The target was bacterial D-aminoacyl-tRNA deacylase, an enzyme that removes D-amino acids from mischarged tRNAs. The site comprised an exposed β-strand edge, the neighbouring sheet face and nearby loops.

Target sequence: MRALIQRVHRAEVRCESGPVNRIGRGYLVLLGIHGQDGPEEVRALARRIATLRLMPDAKGVMNLGLLEMNGPSAGEHADGPEGQAGEVLLVSQFTLFADARRGRRPYYGNAAPPEMAIPLYEAMAAALRAEGVGVACGVFGDHMDLGIEADGPVTVLLDTDELSRQ

Starting minibinder, 83 residues: GRPRRGRATVFLTIRFRPADSDSPEEIPFRSFILYRLRSLSPEEREAVEREALLLAALVIEQGAASGLEPVSVDIEIEYEELQ

Here is the predicted structure of the unmutated complex.
């Protein structure tokens, strides 16, 4: 399971005629779900995202995760209610291409089919919430737009295959 | 002197086509990314470009996972000096 993570001031996803789902300070997470992924990959990746230290402490050093970014260690960089966790906008192939893919053939590479991958996407959102992180999910529809106010550029790529080799 | 702050705006458009269909249908992905930069130095511009390319590469991978092949990739970056 792979995640591209971008630090943001805010991010949103919309489809042409659908709702807009958005977050404030936190991470945009572009999630890739592979055919061999399962609950173990979800749990491992959710913990790593929730603890990843990309947020500034009082000295401006990236030493805080999403759970700490509005705590006492953040000093003047705290931006929100005290102790409030940052947010994740969770986007995957189902939120980008769901309706365009329906009724079409086949997958390339190691990608999981929708009936396997959708439950894992939902499990990822639940696992992040269980870590204490606010999660907004993408919307299903054609012609989806992704709007980002980047806090960076700061980007990290995580892959559970690399984590398992340790 | 103080370096002037800058803004970068990235317009990323990737058009996809079903890899195994005779349909002429194209499926767009669009992203709009705003950066607030400490300066418009070559280093800051390179970082913006690198991040845009990485996002594009991952979206192309997601399209392939969905049975879509890219037909076009368009990355336009506008820089603006701020007062």

The binder's second strand paired with target L146, I148 and A150, while its helix lay across target R2, L4 and L30. All structures and outcomes here were computed, and none was tested experimentally. Each step mutated the running best, and mutation names always refer to the binder.

Step 1, I27R, scored below the starting design. The loop isoleucine had rested against target A100, whereas the arginine only grazed target D142. Binder E51 and Q62 also lost hydrogen bonds to the target backbone, so the cost may have extended beyond the loop.

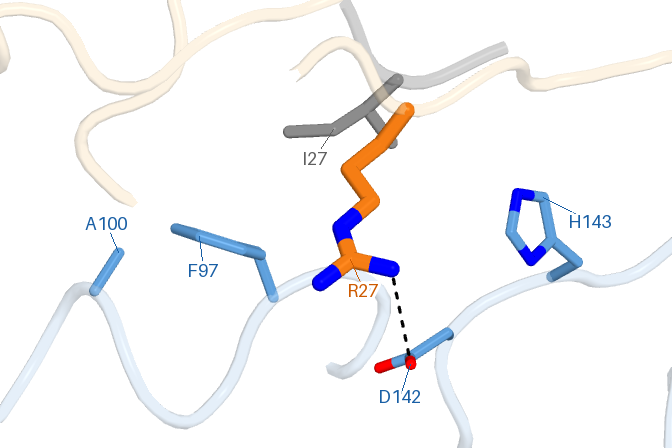
I27R with target F97, A100, D142 and H143; in all close-ups, old side chains are gray, new ones orange and target residues blue. Each close-up shows one of several predicted models, with close polar atoms joined by dashes; the description keeps to bonds found in a majority of the models.

Step 2, A19E/I27V/G63I/G67L, scored far below the start. No reliable complex was predicted. Binder G63 in the helix had been near target F97, and G67 in the following loop near target R105, P106 and Y108. Replacing glycines could have crowded these surfaces or strained the backbone, but the mutations were not separated.

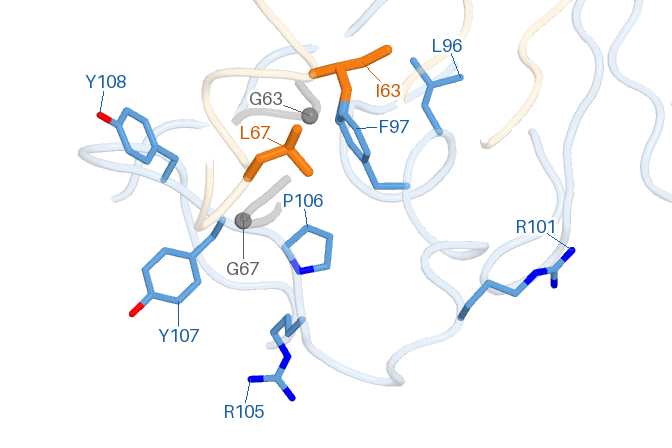
G63I and G67L near target L96, F97, R101 and R105–Y108.

Step 3, Y35L/R36F, was expected to reduce affinity sharply, and its placement was uncertain. On the pairing strand, binder Y35 had covered target A150 and P153, while R36 hydrogen-bonded to target H9 and formed a salt bridge with target E149. Phenylalanine can supply neither polar interaction, and leucine offers less surface than tyrosine; either change might have mattered.

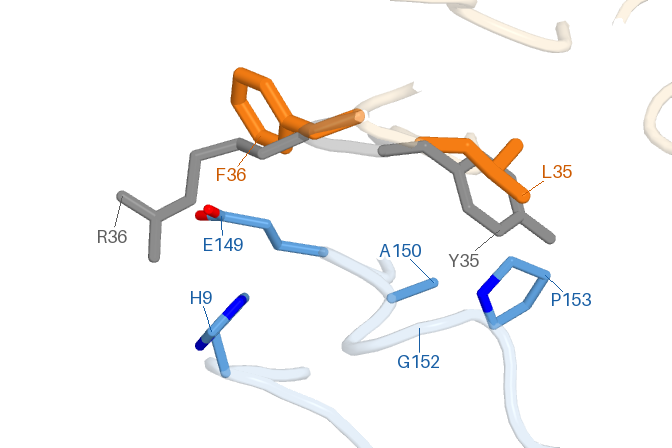
Y35L and R36F near target H9, E149, A150, G152 and P153.

Step 4, I33F/E51D, fell far below the start in score, with no dependable binding mode. Binder I33 had lain against target I148, and E51 had reached from the helix to hydrogen-bond with target V154 and T155. Added bulk on the strand and a shorter acid on the helix were both possible causes.

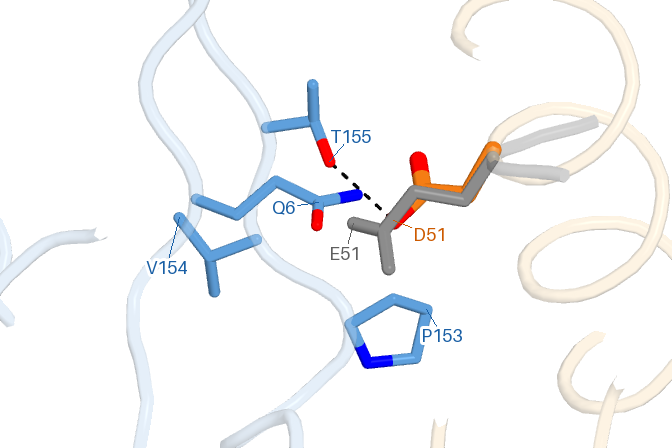
E51D near target Q6, P153, V154 and T155.

Step 5, L58F, scored above the start and became the running best. The helix leucine had contacted only target L4, while the phenylalanine spread across target R2, A3, L4, L30 and L157. The larger ring apparently filled this mostly hydrophobic patch better, outweighing the loss of binder E51's hydrogen bonds to the target backbone.

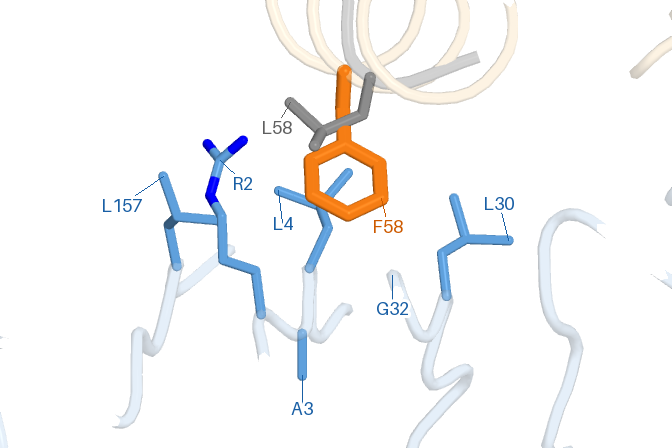
L58F with target R2, A3, L4, L30, G32 and L157.

Step 6, S23N/E25K/A47S/L54M, scored level with the running best and was not kept. In the helix, M54 retained the leucine's contact with target T155 but lost target L4. The other three binder positions had little or no contact before or after, which probably explained their tolerance.

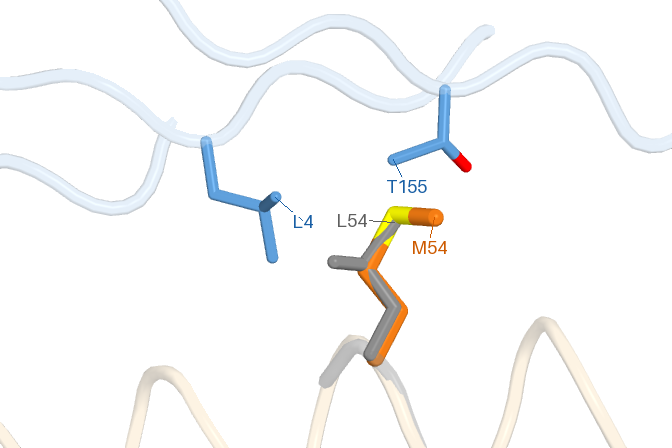
L54M with target L4 and T155.

With F16Y/E25Q/P28N/E51L, step 7 scored far below the running best. Binder Y16 still met target F97, but N28 lost the proline's contact with target H143, and L51 traded target P153 and a hydrogen bond to T155 for contact with Q6. The binder shifted, and its R30 lost the salt bridge to target D145. No single mutation could be blamed.

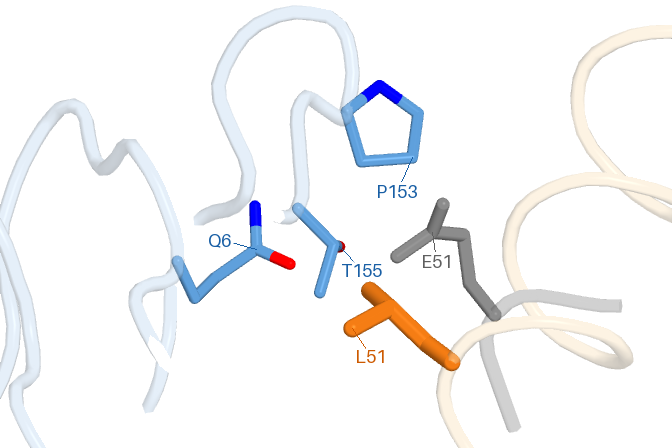
E51L with target Q6, P153 and T155.

Step 8, S23R/I33F, was expected to reduce affinity. Binder position 23 stayed clear of the target, and F33 still lay on target I148. However, the salt bridge from binder R30 to target D145 disappeared, as did the contact between binder F58 and target R2. The bulkier strand residue may have disturbed the fit around it.

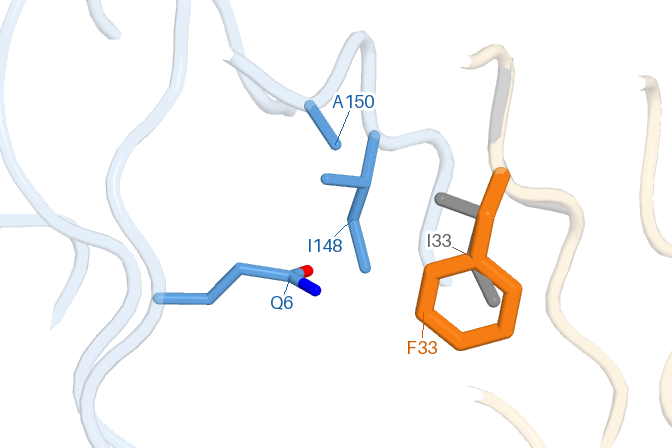
I33F with target Q6, I148 and A150.

Step 9, E25Y/I27M, left predicted affinity essentially unchanged and was set aside. In the binder loop, Y25 found no stable partner, while M27 sat more firmly on target F97 than isoleucine had. Binder L54 lost contact with target L4, perhaps offsetting that gain.

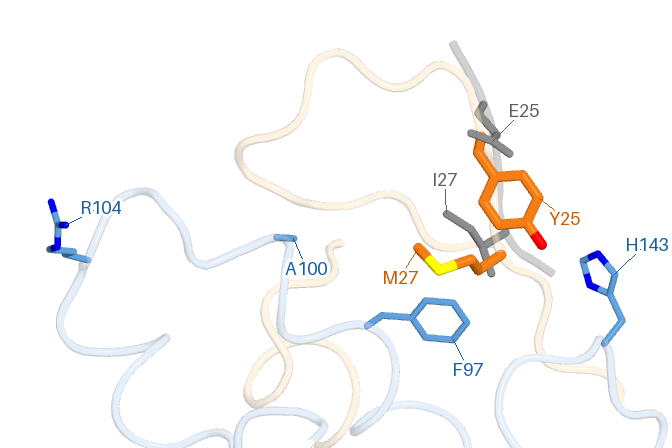
E25Y and I27M near target F97, A100, R104 and H143.

Step 10, F58D, scored below the running best. The aspartate formed a salt bridge with target R2 and still touched L4, but gave up target A3, L30 and L157. A charge pair seemed a poor substitute for covering the hydrophobic patch.

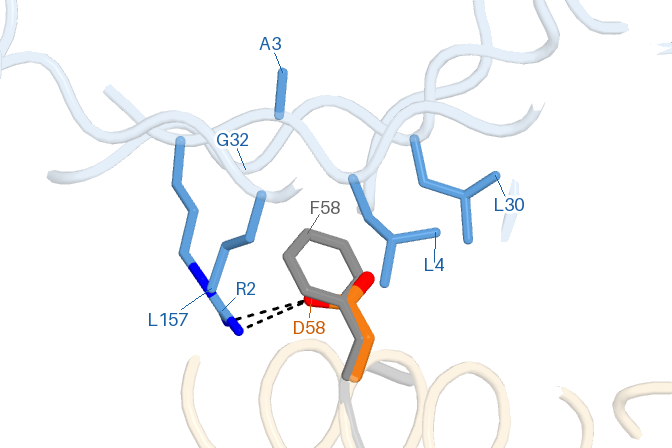
F58D with target R2, A3, L4, L30, G32 and L157.

For step 11, F29H/I33E/F58Y/A65R, a large drop in affinity was predicted. Binder H29 kept target L96 but lost L146, E33 put an acid against hydrophobic target I148, and R65 brought a positive charge close to target R2. Binder Y58 retained much of the ring's packing and hydrogen-bonded to the backbone of target L30 and G32, so tyrosine itself was not shown to be harmful.

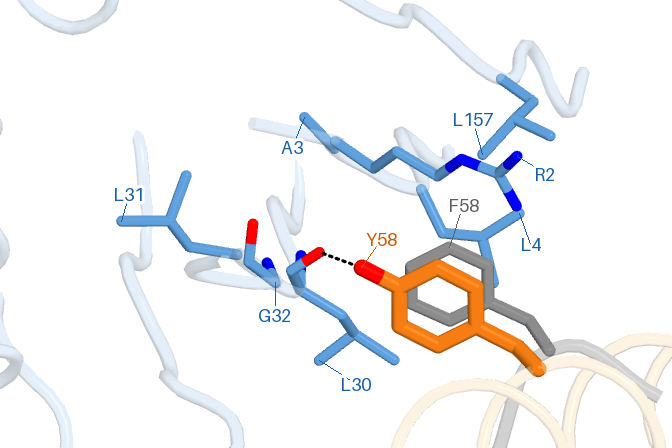
F58Y with target R2, A3, L4, L30, L31, G32 and L157.

Step 12, S31R/F58K/Q62D/S66V, scored far below the running best and yielded no trustworthy complex. Lysine replaced the ring that had covered target L4, L30 and L157, at a position next to the positive target R2. Binder S31 had been close to target L146 and I148, and Q62 and S66 to target Q93 and F97. Several new charges beside nonpolar surfaces offered a plausible explanation.

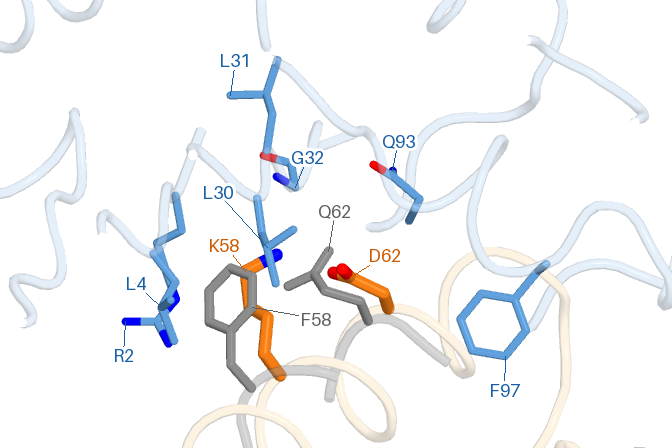
F58K and Q62D near target R2, L4, L30, L31, G32, Q93 and F97.

Step 13, I27R/S31A, was expected to enhance affinity, and both mutations were carried forward. Where isoleucine had only brushed target F97, the arginine formed a salt bridge with target E16 and lay against H143. Binder A31 made only light contact with target L146. I27R alone had scored lower in step 1, without this salt bridge, so its value may have depended on S31A, L58F or both.

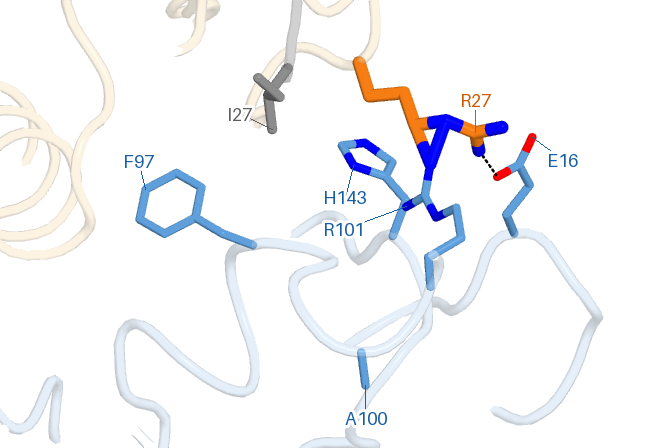
I27R with target E16, F97, A100, R101 and H143.

Step 14, E51S/L54R/S66N/E78R, scored above the running best and replaced it. Along the helix, S51 kept target P153 but gave up the glutamate's hydrogen bonds to target V154 and T155. Binder R54 preserved the leucine's contact with target T155 and added a hydrogen bond to its backbone, possibly compensating. Binder N66 settled against target Q93, while R78 stayed away from the interface. The gain belonged to the set as a whole.

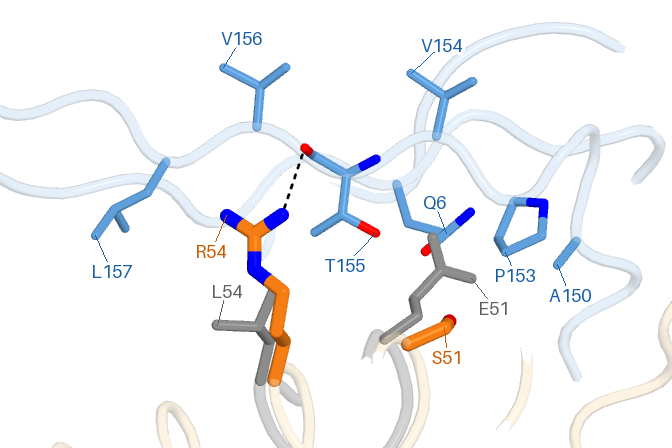
E51S and L54R with target Q6, A150 and P153–L157.

Step 15, E61Y/G67Y, was expected to reduce affinity. Binder Y61 touched target R2 but could not reproduce the glutamate's salt bridge. In the loop, Y67 leaned on target Y107, losing the backbone hydrogen bond that glycine had made there. Ring contacts apparently did not repay these polar losses.

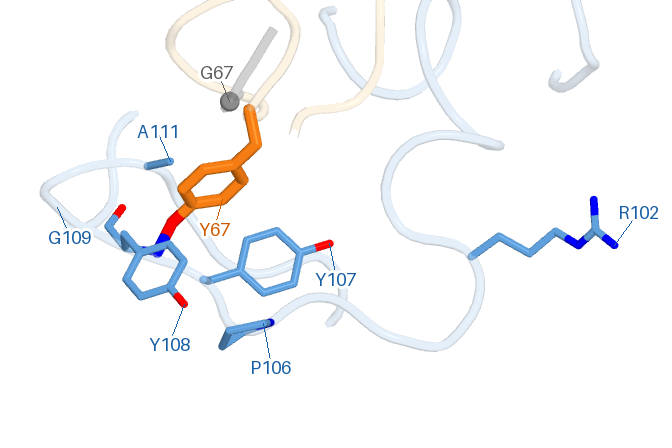
G67Y with target R102, P106–G109 and A111.

Step 16, L55M, scored about the same as the running best and was not adopted. This helix position exchanged target L30 for target I148, an apparently even swap of hydrophobic partners.

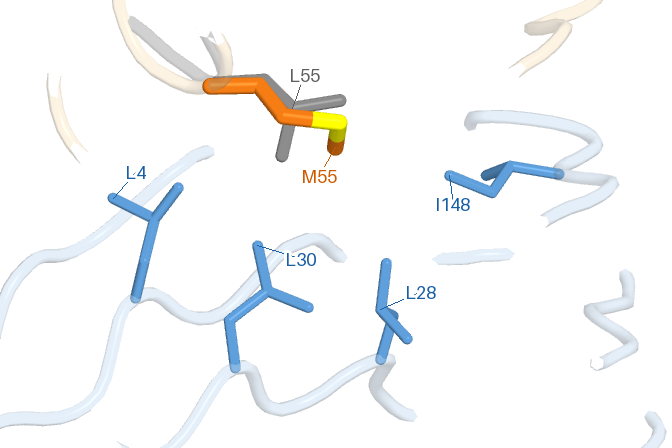
L55M with target L4, L28, L30 and I148.

Step 17, E26D/L34F/F58A/V59A, scored far below the running best. Binder A58 retained only target L4 from the patch beneath the helix, and the shorter D26 lost target F97 and A98, including a backbone hydrogen bond. Binder F34 preserved strand pairing with target I148 and A150, and position 59 remained marginal. The losses at 58 and 26 were the likeliest causes.

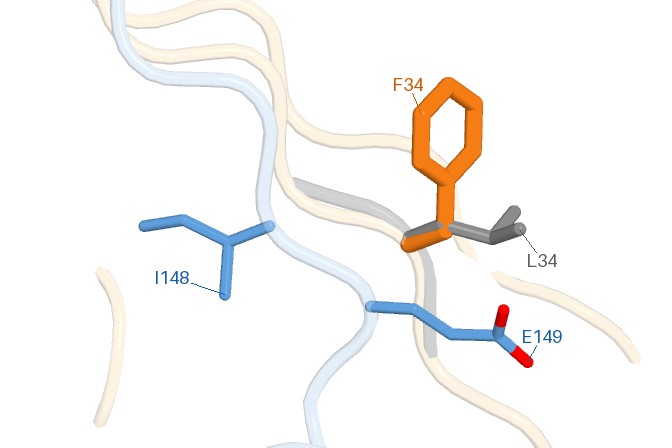
L34F with target I148 and E149.

Step 18, D20R/I33L/L55K/V59A, was expected to reduce affinity greatly, with no reliable docking. Binder I33 had contacted target I148, and L55 target L30. Lysine beside this hydrophobic surface seemed the clearest liability, although the changed branching at 33 and the other mutations could have contributed.

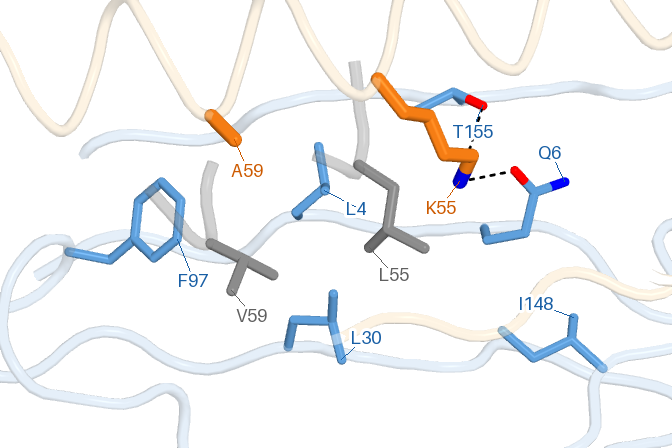
L55K and V59A near target L4, Q6, L30, F97, I148 and T155.

The best design overall came from step 14 and carried I27R/S31A/E51S/L54R/L58F/S66N/E78R. It scored far above the start, with a confidently predicted interface.

Final sequence: GRPRRGRATVFLTIRFRPADSDSPEERPFRAFILYRLRSLSPEEREAVERSALRLAAFVIEQGAANGLEPVSVDIEIRYEELQ

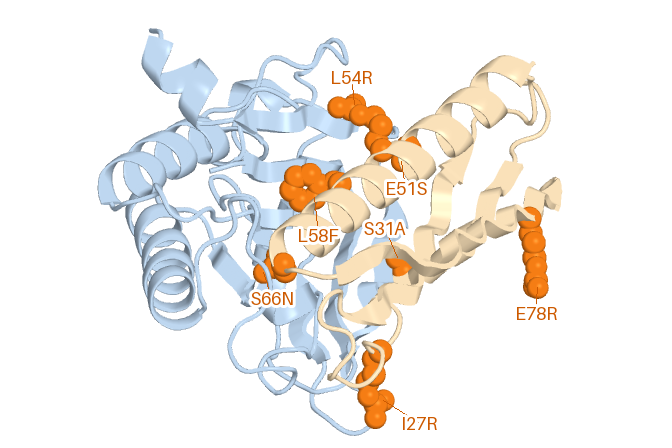
The final complex, with the target pale blue, the binder pale orange and side chains that differ from the start as orange spheres.

For this target, the predictions favored a binder strand whose residues 30, 32 and 34 paired with the backbone of target L146, I148 and A150. Along it, the best design kept hydrophobic F29, I33 and Y35 against the target, with R30 and R36 meeting target D145 and E149. On the helix, the clearest preference was phenylalanine at 58 over target L4, L30 and L157, supported by leucine or methionine at 55 and an acid at 61 facing target R2. Binder F16, Q62 and L68 gathered around target F97, and glycine at 67 allowed a backbone hydrogen bond to target Y107. Arginines at 27 and 54, reaching target E16 and T155, were favored in combination with other mutations. The predictions argued against small or charged residues at 58 and, less directly because mutations came together, against charge at 33 or 55, bulk at 33 or 67, and losing the salt bridges around the hydrophobic patch.